Scientist: The target is bacterial 2-iminobutanoate/2-iminopropanoate deaminase: MITYINPPQLGDYSGSGLSSGTATDRFVYAAGLALDQNTMKRRADAETIADEVRICLENIGIILAEQGLTLRNVVKTTCYLRDETYRGEFITAYKAVFDPGPYPARCSFVLGLASNLRVQIEAVAAKNADET

The starting nanobody, numbered sequentially along its chain, is: QLQLQESGPGLVKPSETLSLTCTVSGGFKLTGLYFWGWIRQPPGKGLEWIGHILVTGIAKYEPSLENRVTISVDTSKNQFSLKLSSVTAADTAVYYCARFDGRNKPDHRGQGTLVTVSS

Structure prediction before any mutation:
């Protein structure tokens, strides 16, 4: 019924009490973080906001692939920004990943983030997203 | 618009490696929105899925071919490739590159290229 998804590429988070993603018969839930699992800090290659967005969505894609899905199956994202000034670059980078659309439903928030992260993204994807 | 074009040798000797490249064009780029991969149609048979890949490098292959097949991606050239080793006459087919919208069903494919395995 419930599948717990922990791709080796994203590291082992069981010591912190979470899975990278979970799946039911209908949906996959995935969290995308540009976190270095060895240092528990933002990855060095997440230099810009755009890099961080791309990495978050790539990591979500890795989780979804364990269930045979791609980012095309994403129906909803929830996006977290540490600072409002990131919004312009965030939108540009996010849109480039999902272009030419259609786009997931999205809500975004500005709040504090741990581990020197500037962006976090979580997603819900639908299995067999559309009937014809 | 979306264009997928196969290229590579049409004749391969038994025991050697079949090598094909797919070039994506028409204003489209290799992205993580889709899987990118290969299917084939042997003479007088239906389409057979060979495998597909995410642009991050994660691939999945038809189990019967898994030990002989590699799919690779080069996003800088907007290309992905197929290598099938140790070929026999049973590998003679029309090979198509394709874009997949999840599962093993393509939503777009190229025109195909015949590859014949023969001495």

All structures and binding outcomes here are computed predictions, with no measurements behind them.

Is the effect of G32I with Y34N on affinity enhancing, neutral or detrimental?

Colleague: Detrimental, by prediction. In the binder's CDR1, Gly32 only brushes target Thr70 and Leu71, and Tyr34 grazes target Thr70 and Arg72. The variant cannot be placed reliably, so contacts don't show which swap hurts. The starting design remains our baseline.

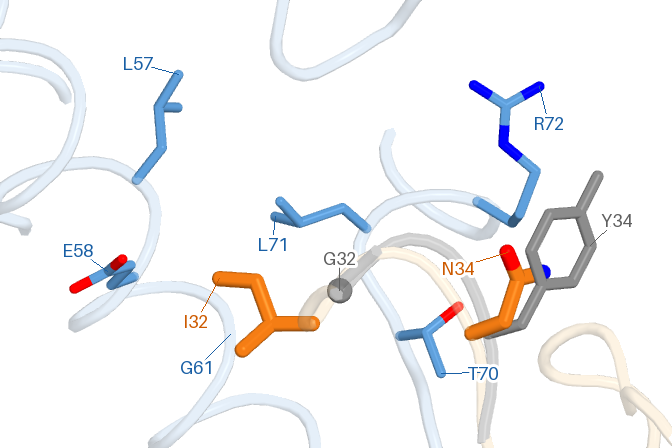
G32I and Y34N, with old side chains gray, new ones orange, and target residues including Thr70, Leu71 and Arg72 blue. Dashes in these pictures mark polar contacts in a single prediction; the discussion ignores those that don't recur across predictions.

Scientist: How does T56E with D101F rank against the baseline?

Colleague: About level in predicted binding, so neither is kept. Binder Asp101 hardly reaches target Arg72, whereas phenylalanine lies against Arg72, Asn73 and Asn128. However, replacing binder Thr56 with glutamate puts like charges together at target Glu58, and binder Leu54 and Ile58 lose their contacts with target Ala65 and Ile62. Gains and losses may cancel.

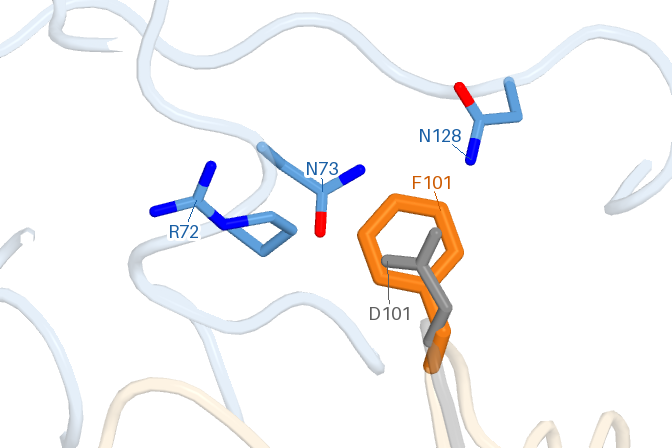
D101F beside target Arg72, Asn73 and Asn128.

Scientist: Would D101E with G102S make the binder better?

Colleague: Probably, yes, by a large margin, and this becomes the baseline. In CDR3, Glu101 rests against target Arg72 and hydrogen-bonds through its backbone to Thr70. Binder Ser102 meets target Leu69, where glycine only skimmed Gly68. Elsewhere, binder Lys60 gains a salt bridge to target Glu66, binder Leu54 reaches target Ile62, and binder Arg103 bonds backbone to backbone with target Gly68. Together the swaps may seat the whole interface better.

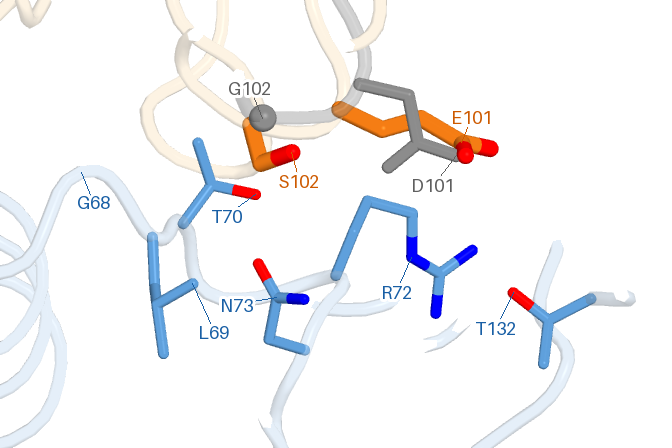
D101E and G102S beside target Gly68, Leu69, Thr70 and Arg72.

Scientist: After E101W with R103N, does the binder attach better?

Colleague: No, it is predicted to attach far less well. Tryptophan keeps the contacts of binder Glu101, but binder Asn103 loses the backbone bond to target Gly68. The binder's Lys60 salt bridge also goes, as does Leu54's contact with target Ile62. The pair may shift CDR3 and tilt the binder.

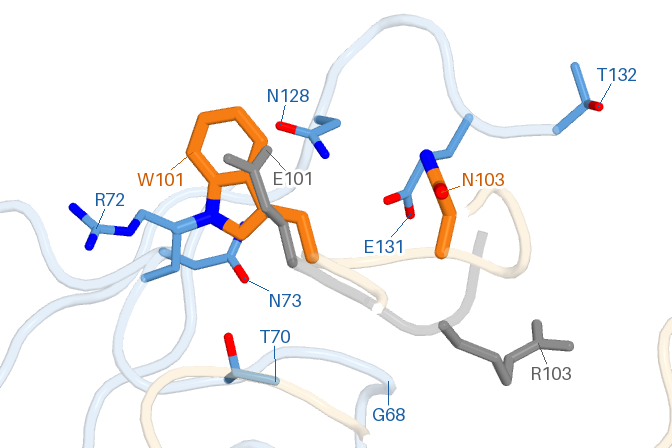
E101W and R103N beside target Gly68, Thr70, Arg72 and Glu131.

Scientist: Would I58V strengthen the grip?

Colleague: No, predicted binding stays roughly where it was. Valine at this CDR2 position touches target Gln9 and Ile62 just as isoleucine does, so the extra methyl group seems dispensable. The baseline keeps Ile58.

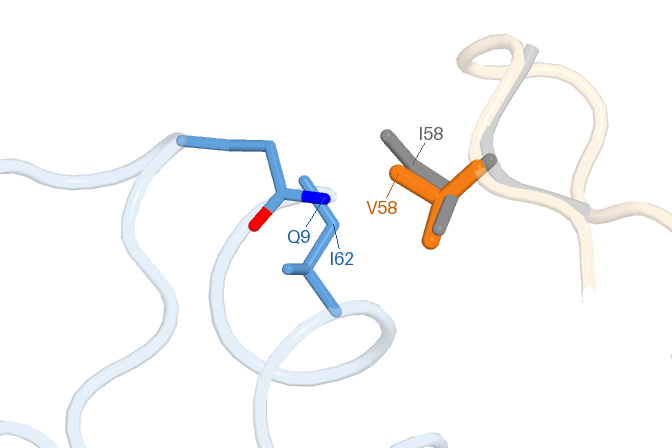
I58V beside target Gln9 and Ile62.

Scientist: Summarise the consequence of L54W with E101Q.

Colleague: Greatly reduced binding is predicted, with no dependable placement. Binder Leu54 sits against target Ile62 and Ala65, a helical surface where tryptophan may be too bulky. Glutamine also removes binder Glu101's charge near target Arg72. Either could be responsible.

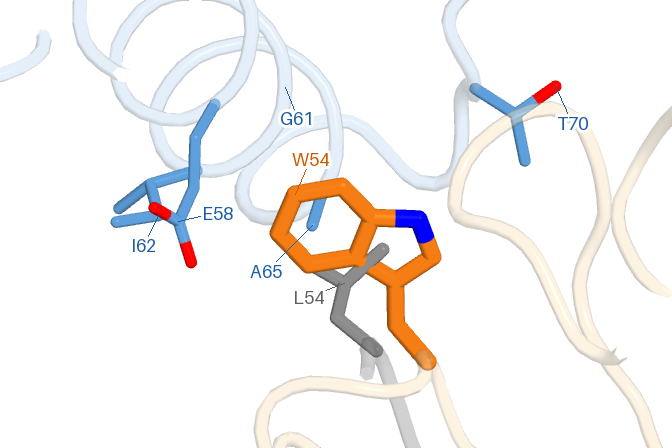
L54W beside target Gly61, Ile62 and Ala65.

Scientist: How would you classify K105V?

Colleague: Strongly detrimental to computed affinity. Lys105 in CDR3 only grazes target Asp130 and Thr132, and valine makes no lasting contact. Yet binder Leu54, Lys60 and Arg103 all lose interactions. Lysine's charge may suit the target's acidic tail, but its slight contacts don't explain so large a drop.

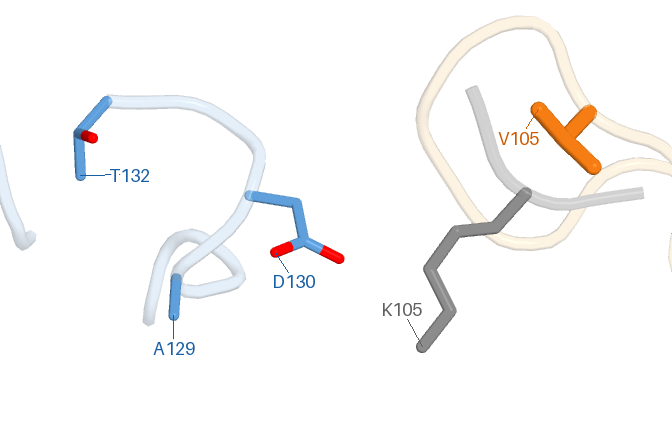
K105V beside target Ala129, Asp130 and Thr132.

Scientist: Where does F35Y rank?

Colleague: Far below the baseline in predicted binding. Phe35 in CDR1 nestles against target Ala65, Gly68, Leu69 and Thr70, while the tyrosine variant has no convincing bound arrangement. Only a hydroxyl is added, which suggests a snug site with no room or hydrogen-bond partner for it.

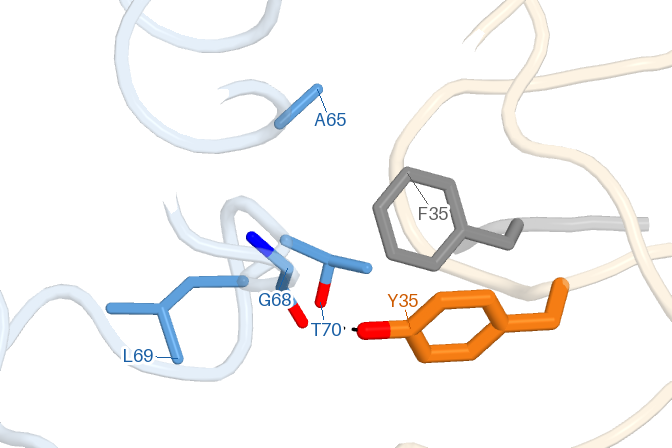
F35Y beside target Ala65, Gly68, Leu69 and Thr70.

Scientist: Would K60M with S102F improve the binder?

Colleague: Probably not; it looks much worse, and its position on the target is uncertain. Methionine cannot reproduce binder Lys60's salt bridge to target Glu66, and phenylalanine may crowd the spot where binder Ser102 meets target Leu69. The effects can't be separated here.

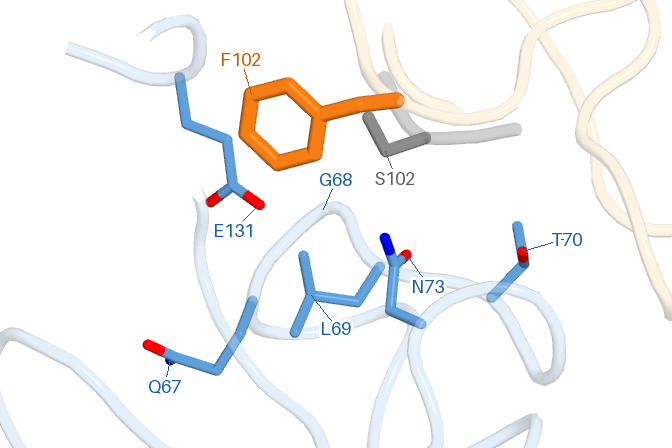
S102F beside target Gly68, Leu69, Asn73 and Glu131.

Scientist: Does it attach better after I58V with S102G?

Colleague: No, far less well in the prediction. Binder Val58 keeps target Ile62 but loses Gln9, and binder Gly102 merely brushes target Gly68 and Leu69. The binder's Lys60 salt bridge disappears, along with some packing by Leu54 and Arg103. Since I58V alone is neutral, losing serine is the likely cause, perhaps because glycine loosens CDR3.

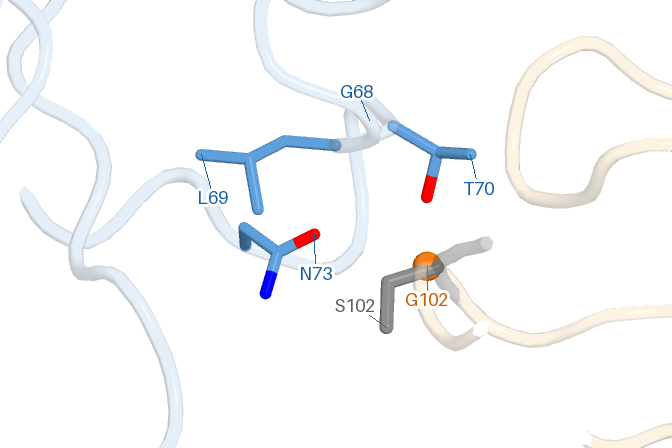
S102G beside target Gly68, Leu69, Thr70 and Asn73.

Scientist: Would K60Q with E101D tighten the grip?

Colleague: No, the modelled grip weakens sharply, and no trustworthy pose emerges. Glutamine lacks the charge that pairs binder Lys60 with target Glu66. Aspartate keeps binder Glu101's charge but has less reach toward target Arg72. Both losses may matter.

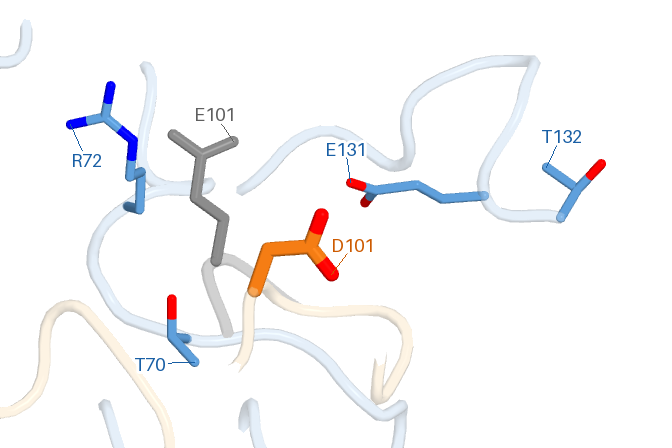
E101D beside target Thr70, Arg72, Glu131 and Thr132.

Scientist: What is the consequence of G32L with W36Y?

Colleague: Enhanced binding is predicted, and both swaps enter the baseline. Binder Gly32 scarcely meets target Leu71, whereas leucine leans on target Glu58, plausibly along the nonpolar part of its side chain. Neither tryptophan nor tyrosine at binder position 36 stays in contact with the target. The new packing is a possible explanation, but Tyr36 could help indirectly.

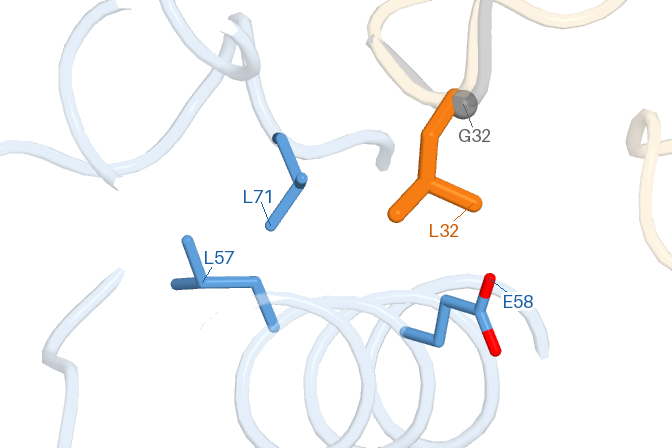
G32L beside target Leu57, Glu58 and Leu71.

Scientist: Is I58M with S102G enhancing, neutral or detrimental?

Colleague: Strongly detrimental, as computed. Binder Met58 keeps target Ile62 and trades Gln9 for Ala65 and Glu66, while binder Leu54 and Thr56 gain contacts on that helix. But the baseline's Ser102 touches target Leu69 and now hydrogen-bonds to Glu131, and glycine gives up both. This fits the earlier hint that serine matters, though methionine may contribute.

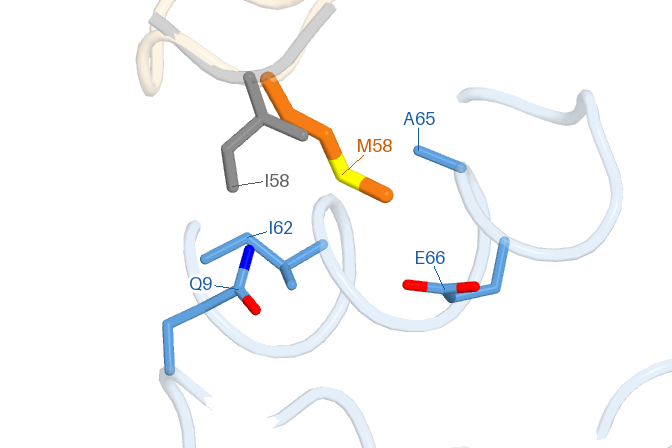
I58M beside target Gln9, Ile62, Ala65 and Glu66.

Scientist: How does L33W with Y34T rank?

Colleague: Far below the baseline in predicted binding, with no reliable docking position. Binder Leu33 tucks against target Leu71, Arg72, Val97 and Phe98, and its backbone bonds to Thr70. Tryptophan may overfill this largely hydrophobic patch, while threonine removes the binder's Tyr34 ring from target Arg72.

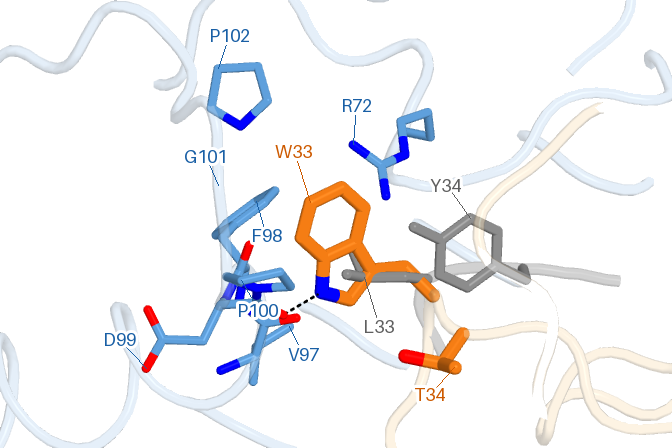
L33W and Y34T beside target Arg72, Val97 and Phe98.

Scientist: Would P106L make the binder better?

Colleague: Probably, yes, and the swap is kept. Neither proline nor leucine at this CDR3 position touches the target consistently, so contacts don't explain the predicted gain. Releasing proline's backbone constraint might let the loop settle more favorably.

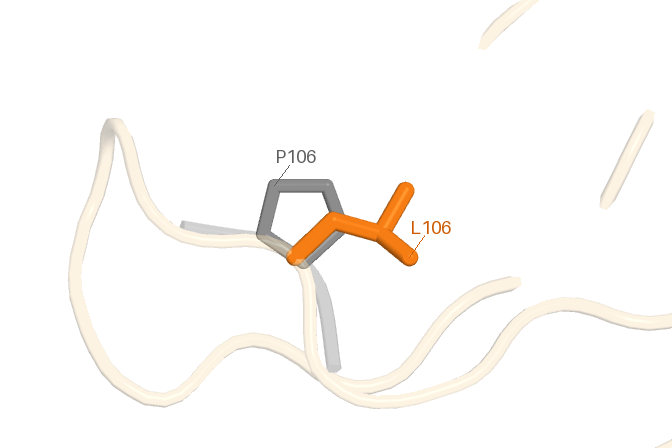
P106L, with no target residue close enough to be drawn.

Scientist: Which design is best overall?

Colleague: The one carrying G32L, W36Y, D101E, G102S and P106L. It has a confidently modelled interface and is predicted to bind far better than the start: QLQLQESGPGLVKPSETLSLTCTVSGGFKLTLLYFYGWIRQPPGKGLEWIGHILVTGIAKYEPSLENRVTISVDTSKNQFSLKLSSVTAADTAVYYCARFESRNKLDHRGQGTLVTVSS

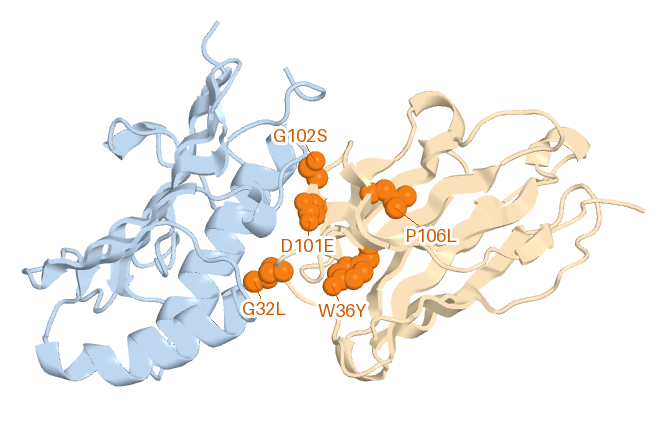
The final complex, with the target pale blue, the binder pale orange and side chains that differ from the start as orange spheres.

Scientist: What does this target want from a binder?

Colleague: The predictions favor a close fit around the target's Gly68 to Thr70 loop and neighboring helices. In CDR1, that means Phe35 against the loop and aliphatic Leu33 on the hydrophobic patch, flanked by Leu32 and aromatic Tyr34. In CDR2, they favor moderate hydrophobic side chains, Leu54 and isoleucine or valine at 58, with positive Lys60 facing target Glu66.

In CDR3, they favor Glu101 beside target Arg72 and small, polar Ser102, which in the final model hydrogen-bonds to target Asn128 and Glu131. Binder Arg103 and Asn104 bond to the backbone of target Gly68 and Asp130, respectively. Binder Lys105 and Leu106 are preferred despite little or no direct contact.

The predictions argue against tyrosine at binder position 35, valine at 105 and probably glycine at 102. Bulky aromatics at 33, 54 or 102 and uncharged residues at 60 also look risky, though that evidence comes only from paired swaps.